# Changes to a minibinder against a Tepidicaulis transcriptional regulatory protein

The starting design was a 94-residue helical minibinder, modelled with its first two helices against a transcriptional regulatory protein from Tepidicaulis. All structures and effects described here were computed, not measured.

Target sequence: MSPPRLFHLMHLAHHTLFKEADRKLMEKLGISSVQMSALFIIKANDGCLMSYLAGAMRMNRSAVTTLAQRLEKAGLVRRMADTEDGRATRLFITAEGKRLVKKGGPEVQKANAELLAGLSAEEARLIETFLLSIIERGSGGKSAPLPAALSSPSA

Starting design: SPIDPFDFVTFVMFGISEHAQQNGLDYDEAFDAYERMYERLENAPDPGDVDTVVKLVEDFADEVAEIFKDEDPEIVKEALEIIEDAIEDYVENN

Backbone model:
């Protein structure tokens, strides 16, 4: 029996999950999954620098600026100049942004529960252990060298 | 070391997904193109043949260019460079 192609399966599963999440969030809350992710980060780090959000979302500065402008126009965040460096921008969540995050959390929990439906607690724990082992290898363990094609494709 | 052709096409799409994410772009259509490319590789007479793999990825590059044709031209150019660099690396190592 040939081994499963984990890179392909995980990439496909990730894309499928976020496409489904995006559809549901737009239907129920009128925002995209990317917008909801930004709101979670800003709420958890109220007053964070725009550069912090860019790093947390792995987005270029121009793209995160556009995202923040859309959130501000929607009344979900407020942008303010940093008091220590007037060229830097800080992001604050609004009352409406907090309301969307409060509604979004249960939707994420519901989606997670639906993914686990039909699995025993033991099966769910096995999946969790497997995924955590991958995360630990990449962040704190000694990694095997990766081919150039597995790295960022900048050359 | 030689690169598995299925892993290669998957990593090409990972580069495109990362590029799109970094630029805040929707890449559903690019992912659809990737799935068609993957299926064509699965059905190829010799998936290990370098020319076969390169042609499939070049066709994918054409689809990416069409999908993002209305975006900032620099963003499109960068996406195509990601694919072109990946092809060069694949040829060099296979």
């Amino acid at each position: 029996m040939s081994p499963p192609r984990l890179f392909h399966l995980m990439h496909l599963a990730h894309h499928t999950l976020f496409k489904e999440a995006d559809r549901k969030l737009m239907e129920k809350l009128g925002i995209s999954s990317v917008q909801m992710s930004a709101l979670f980060i800003i709420k958890a780090n109220d007053g964070c620098l725009m550069s912090y959000l860019a790093g947390a979302m792995r987005m270029n500065r121009s793209a995160v600026t556009t995202l923040a402008q859309r959130l501000e126009k929607a009344g979900l965040v407020r942008r303010m100049a940093d008091t220590e460096d007037g060229r830097a921008t800080r992001l604050f969540i609004t009352a409406e942004g907090k309301r969307l995050v409060k509604k979004g959390g249960p939707e994420v929990q519901k989606a997670n529960a639906e993914l686990l439906a039909g699995l025993s607690a033991e099966e769910a724990r096995l999946i969790e252990t497997f995924l955590l082992s991958i995360i630990e290898r990449g962040s704190g363990g000694k990694s095997a060298p990766l081919p150039a094609a597995l790295s960022s494709p900048s050359a | 070391s030689p690169i598995d052709p299925f892993d290669f096409v998957t990593f090409v799409m990972f580069g495109i997904s990362e590029h799109a994410q970094q630029n805040g772009l929707d890449y559903d259509e690019a992912f659809d193109a990737y799935e068609r490319m993957y299926e064509r590789l699965e059905n190829a007479p010799d998936p290990g043949d370098v020319d076969t793999v390169v042609k499939l990825v070049e066709d994918f590059a054409d689809e990416v260019a069409e999908i993002f044709k209305d975006e900032d031209p620099e963003i499109v150019k960068e996406a195509l460079e990601i694919i072109e660099d990946a092809i060069e690396d694949y040829v060099e190592n296979n």

At the binder's N-terminal end, D4 and D7 formed salt bridges with target R5, and F6 lay against the same arginine. Along helix 1, T10 and F11 covered target F7, with F11 also reaching A149, while M13 and S17 met target H11. Further on, binder E18 paired with target R58, and Q21, Q22 and N23 made hydrogen bonds around target M57 and N60.

Binder Y27, in the connecting loop, rested on target H15. From helix 2, D28 touched target K19, F31 spanned H11, L12 and H15, E35 lay against L12, and Y34 and Y38 met H8.

Each design below made one change to the parent, meaning the best design up to that point.

## F to W at position 6

Binder F6, in helix 1, lay against target R5. What the change to tryptophan produced was unaltered predicted binding, so it was not kept. W6 also rested on R5, while binder Y27 lost its contact with target H15. Either aromatic ring can lie along an arginine side chain, and the larger one apparently added nothing useful.

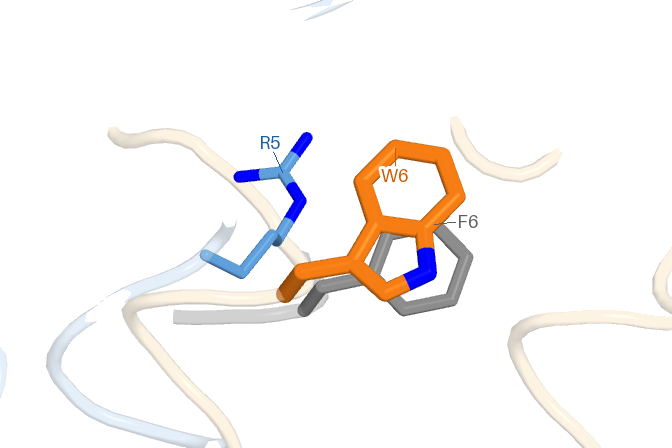
F to W at position 6 beside target R5, with the old side chain in gray, the new one in orange and target residues in blue. These views use one predicted model apiece and draw its polar contacts as dashes; the text follows the consensus of the predictions, so the two can differ.

## D to A at position 85

Binder D85 sat in helix 4 and had no consistent contact with the target. With alanine there, predicted binding paralleled the parent's, and the parent stayed. A85 was also out of contact, which probably explains why the charge was dispensable. Elsewhere, binder F14 picked up target F7, and binder Y27 came off H15.

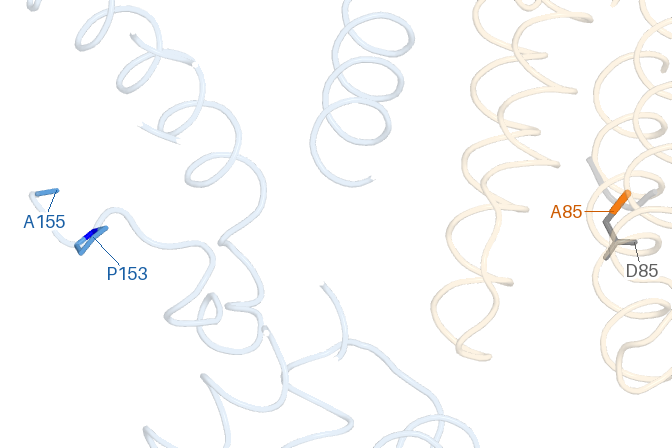
D to A at position 85, shown with target P153 and A155.

## T to L at position 10

Binder T10, in helix 1, sat against the ring of target F7. Leucine in its place seemed to hurt predicted binding severely and was dropped. The model could not place this design on the target with confidence, so there were no reliable new contacts to read. One plausible explanation is that the site suited a compact threonine and had no room for a longer side chain.

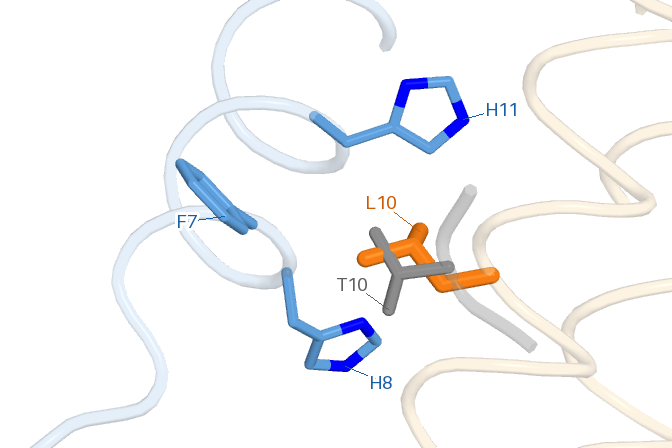
T to L at position 10, shown with target F7, H8 and H11.

## F to M at position 14

Binder F14, in helix 1, only grazed target H11. With methionine there, the predicted grip on the target tightened, and this design became the parent. M14 settled against H11, while neighbouring binder M13 gave up its own contact with that histidine. A flexible methionine can probably follow the face of the histidine ring where a rigid phenylalanine fitted poorly.

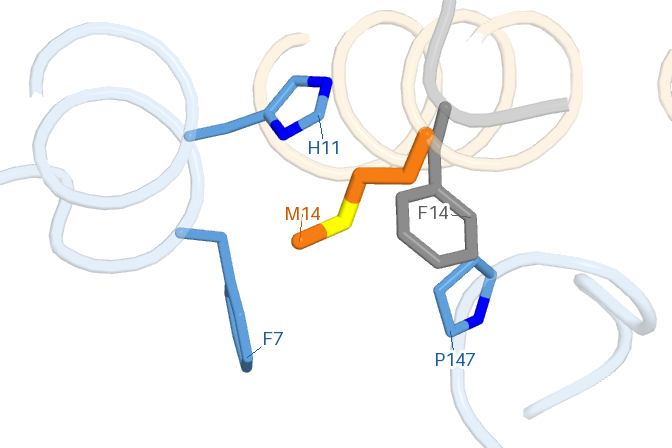
F to M at position 14, shown with target F7, H11 and P147.

## S to H at position 1

Binder S1, at the tip of the N-terminal loop, made no lasting contact with the target. In prediction, histidine there amounted to a neutral change, and it was not carried forward. H1 found no partner either, as might be expected at a free chain end.

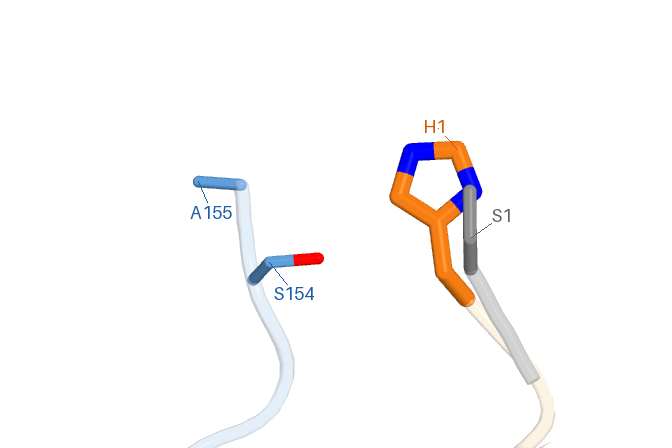
S to H at position 1, shown with target S154 and A155.

## F to W at position 11

In the parent, binder F11 in helix 1 touched target F7 along with L146, P147 and L150 near the target's C-terminus. Given tryptophan there, the target was predicted to find the binder an unchanged partner, so phenylalanine stayed. W11 held on to F7 and L150 but not L146 or P147, and binder Q21 gained a hydrogen bond to the backbone of target R58. Both aromatics covered F7 and L150, which may be most of what this position needs to do.

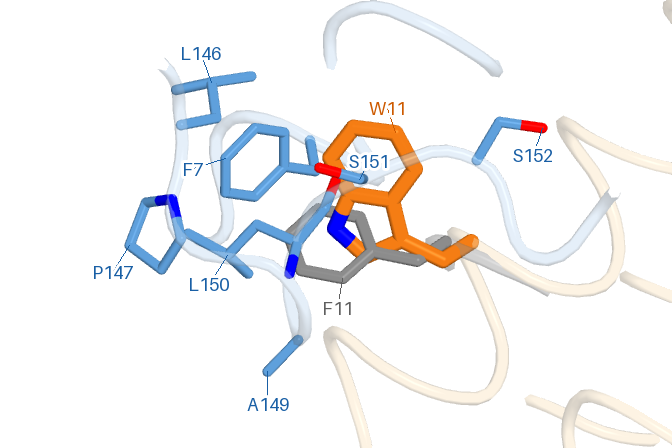
F to W at position 11, shown with target F7 and C-terminal residues including L146, P147 and L150.

## Y to F at position 27

Binder Y27, in the loop between helices 1 and 2, leaned on target H15. Swapping it for phenylalanine, which removed the hydroxyl, left predicted binding unaltered, and the parent was retained. F27 only brushed H15, the binder shifted on the target, and binder F11 lost target P147 and L150. That these losses carried no clear cost suggests the contacts were peripheral.

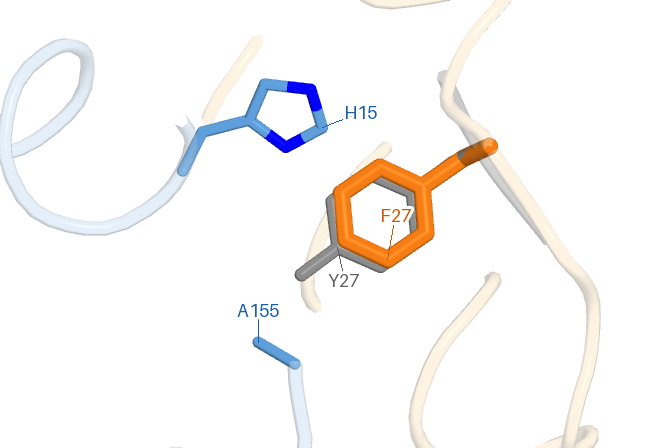
Y to F at position 27, shown with target H15 and A155.

## F to L at position 8

Binder F8 belonged to helix 1 but did not reliably touch the target. The leucine variant's computed binding matched the parent's, and the change was set aside. L8 stayed clear of the target too, although binder M13 regained target H11 and M14 reached F7. The smaller hydrophobic residue seemed an adequate substitute, and the added contacts brought no evident benefit.

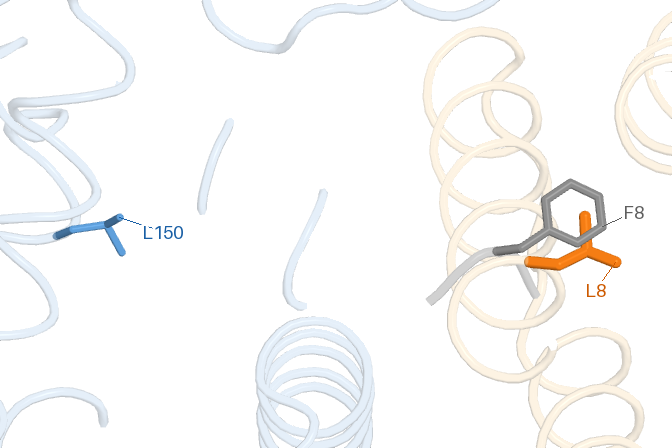
F to L at position 8, shown with target L150.

## I to M at position 3

Binder I3 lay in the N-terminal loop without a regular partner on the target. Methionine there seemed not to matter for predicted binding and was not kept. M3 did not engage the target, so its extra reach apparently went unused. The contact between binder Y27 and target H15 again disappeared without a clear penalty.

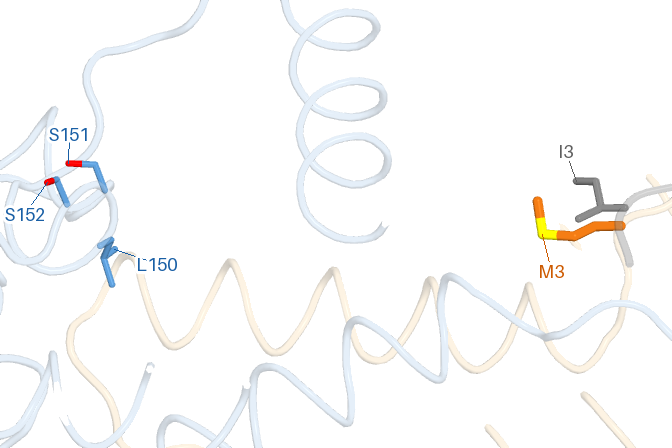
I to M at position 3, shown with target L150, S151 and S152.

## T to Y at position 10

In the current parent, binder T10 nestled against target F7 and H8. With tyrosine there, the predicted grip loosened sharply, and threonine stayed. Y10 touched F7, H8 and also H11, but binder S17 lost its hydrogen bond to target H11 and binder E18 lost its salt bridge with R58. The bulky ring probably kept helix 1 from seating properly. Leucine and tyrosine differ considerably in chemistry, so their shared result points to a limit on size.

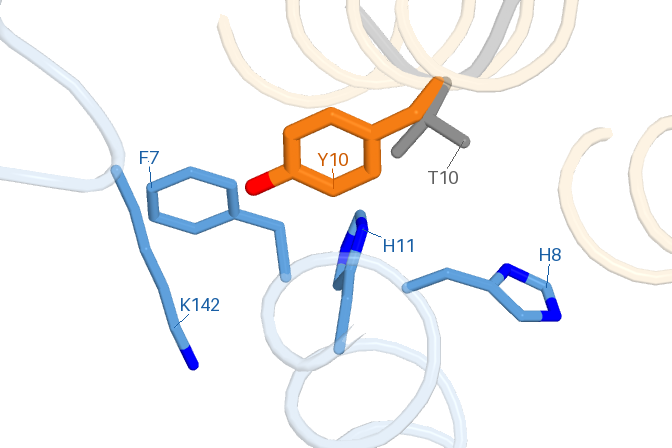
T to Y at position 10, shown with target F7, H8, H11 and K142.

## E to L at position 35

Binder E35, in helix 2, lay against target L12. The change to leucine was a predicted improvement, and this design, which also carried M14, became the parent. L35 touched the same target residue, so the difference probably lay in the kind of contact. Glutamate had put a charged group beside a nonpolar side chain, whereas leucine offered a matching hydrophobic surface.

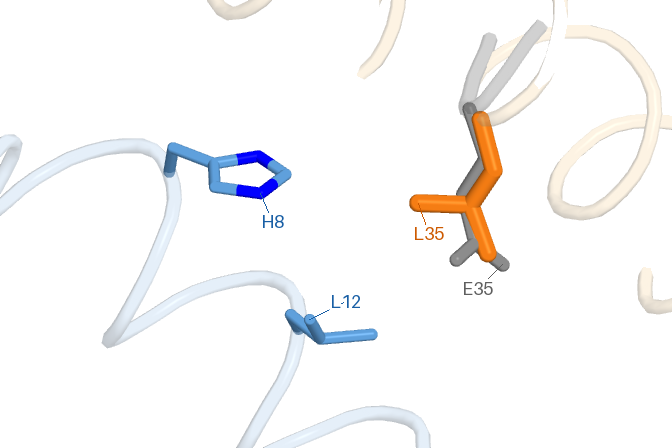
E to L at position 35, shown with target H8 and L12.

## Q to F at position 21

Binder Q21, late in helix 1, skimmed target M57, R58 and M59 in the parent. With phenylalanine engineered in, the target was expected to find the binder neither a tighter nor a looser partner, and the change was not adopted. F21 rested on M59. Binder Q22 also met M59 and formed hydrogen bonds to the backbones of target R58 and N60, but its earlier backbone-to-backbone bond with N60 was lost, as was the bond from binder N23 to N60. The gains and losses along this target loop may have cancelled.

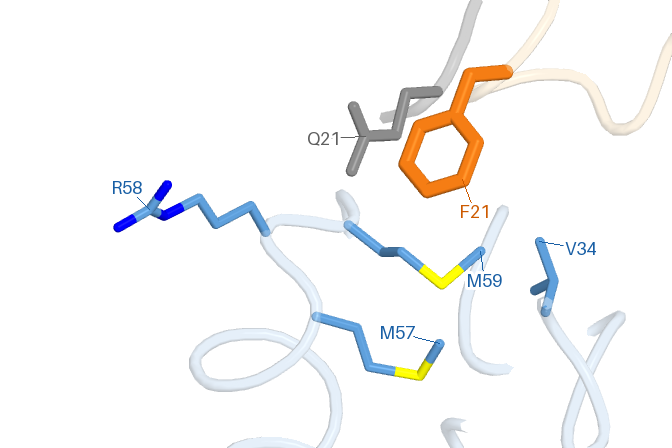
Q to F at position 21, shown with target V34, M57, R58 and M59.

## E to R at position 88

Binder E88, in helix 4, had no contact with the target. Reversing its charge with arginine produced no real difference in predicted binding, and the parent stood. R88 was likewise away from the target, presumably too far for the sign of its charge to count.

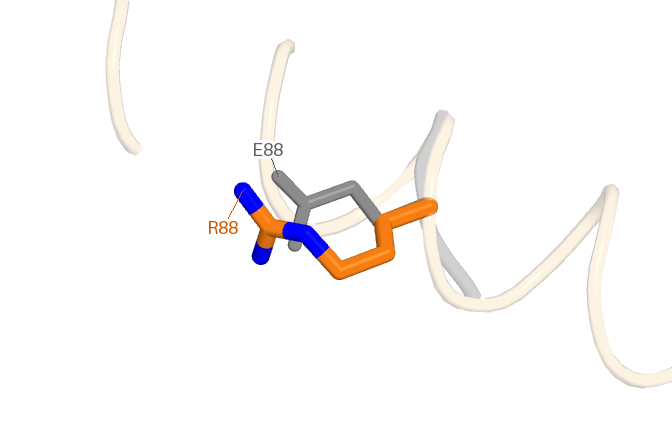
E to R at position 88, with no target residue close enough to be drawn.

## P to A at position 2

Binder P2, in the N-terminal loop, did not touch the target. The alanine variant's modelled binding ran level with the parent's, so proline remained. A2 made no contact either. Alanine allows the backbone more freedom than proline, but stiffness here seemed unimportant to the interface.

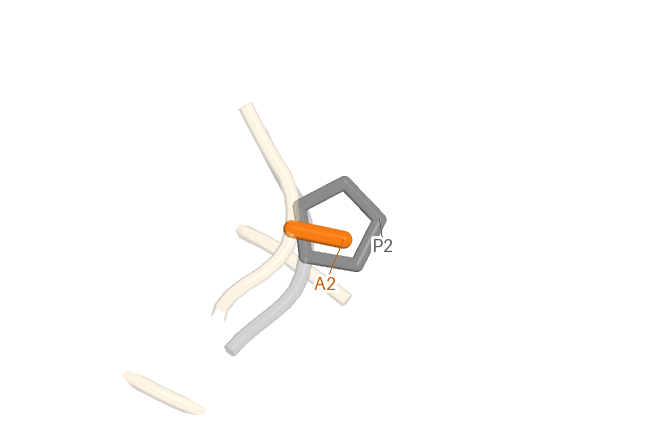
P to A at position 2, with no target residue close enough to be drawn.

## L to Y at position 35

The parent's L35 sat against target L12. Tyrosine at this position seemed to hurt predicted binding, and leucine was retained. Y35 made no stable contact with the target. Binder Y27 also came off target H15, while the backbone of binder Q22 gained a hydrogen bond to target N60. Taken with the glutamate result, this suggests that L12 is best met by a medium-sized aliphatic side chain, and that a long aromatic with a polar tip fits less well.

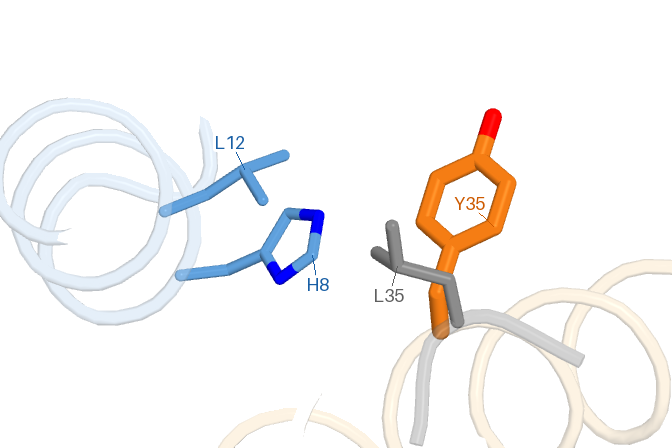
L to Y at position 35, shown with target H8 and L12.

## E to K at position 92

Binder E92, near the end of helix 4, had no partner on the target. With lysine there, the predicted grip neither tightened nor loosened, and the change was left out. K92 also made no contact, so this charge reversal was probably too remote to matter.

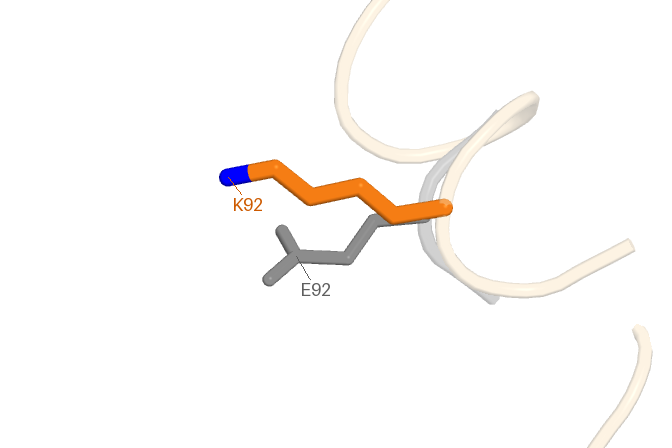
E to K at position 92, with no target residue close enough to be drawn.

## The final design and what the target wants

The best design carried two changes, F to M at position 14 and E to L at position 35. It was predicted to bind better than the start, and its interface was modelled with confidence.

Final design: SPIDPFDFVTFVMMGISEHAQQNGLDYDEAFDAYLRMYERLENAPDPGDVDTVVKLVEDFADEVAEIFKDEDPEIVKEALEIIEDAIEDYVENN

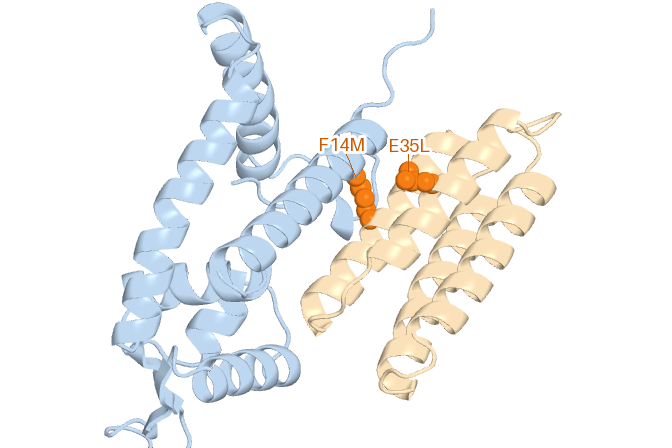
The final complex, with the target in pale blue, the binder in pale orange and the side chains that differ from the start as orange spheres.

The predictions favor a binder whose first two helices fit closely around the target helix bearing F7, H8, H11, L12 and H15. They favor a small residue such as threonine at binder position 10 against F7 and H8, flexible methionine at 14 against H11, and leucine at 35 against L12. Phenylalanine and tryptophan served equally at 11, over F7 and L150, and at 6, beside R5.

Other contacts persisted but were never tested by substitution. Binder F31 covered target H11, L12 and H15, and Y34 and Y38 met H8. Acidic residues paired with the target's basic ones: D4 and D7 with R5, E18 with R58, and D28 with K19. Binder S17 made a hydrogen bond to target H11, and Q22 and N23 bonded to N60.

Above all, the predictions argue against a larger side chain at position 10. They also disfavor glutamate or tyrosine at 35 relative to leucine, and phenylalanine at 14 relative to methionine. The changes tried at positions 1 to 3, 8, 21 and 27 and in helix 4 offered no predicted gain. What the predictions rewarded was a better match of shape and chemistry at positions already facing target H11 and L12.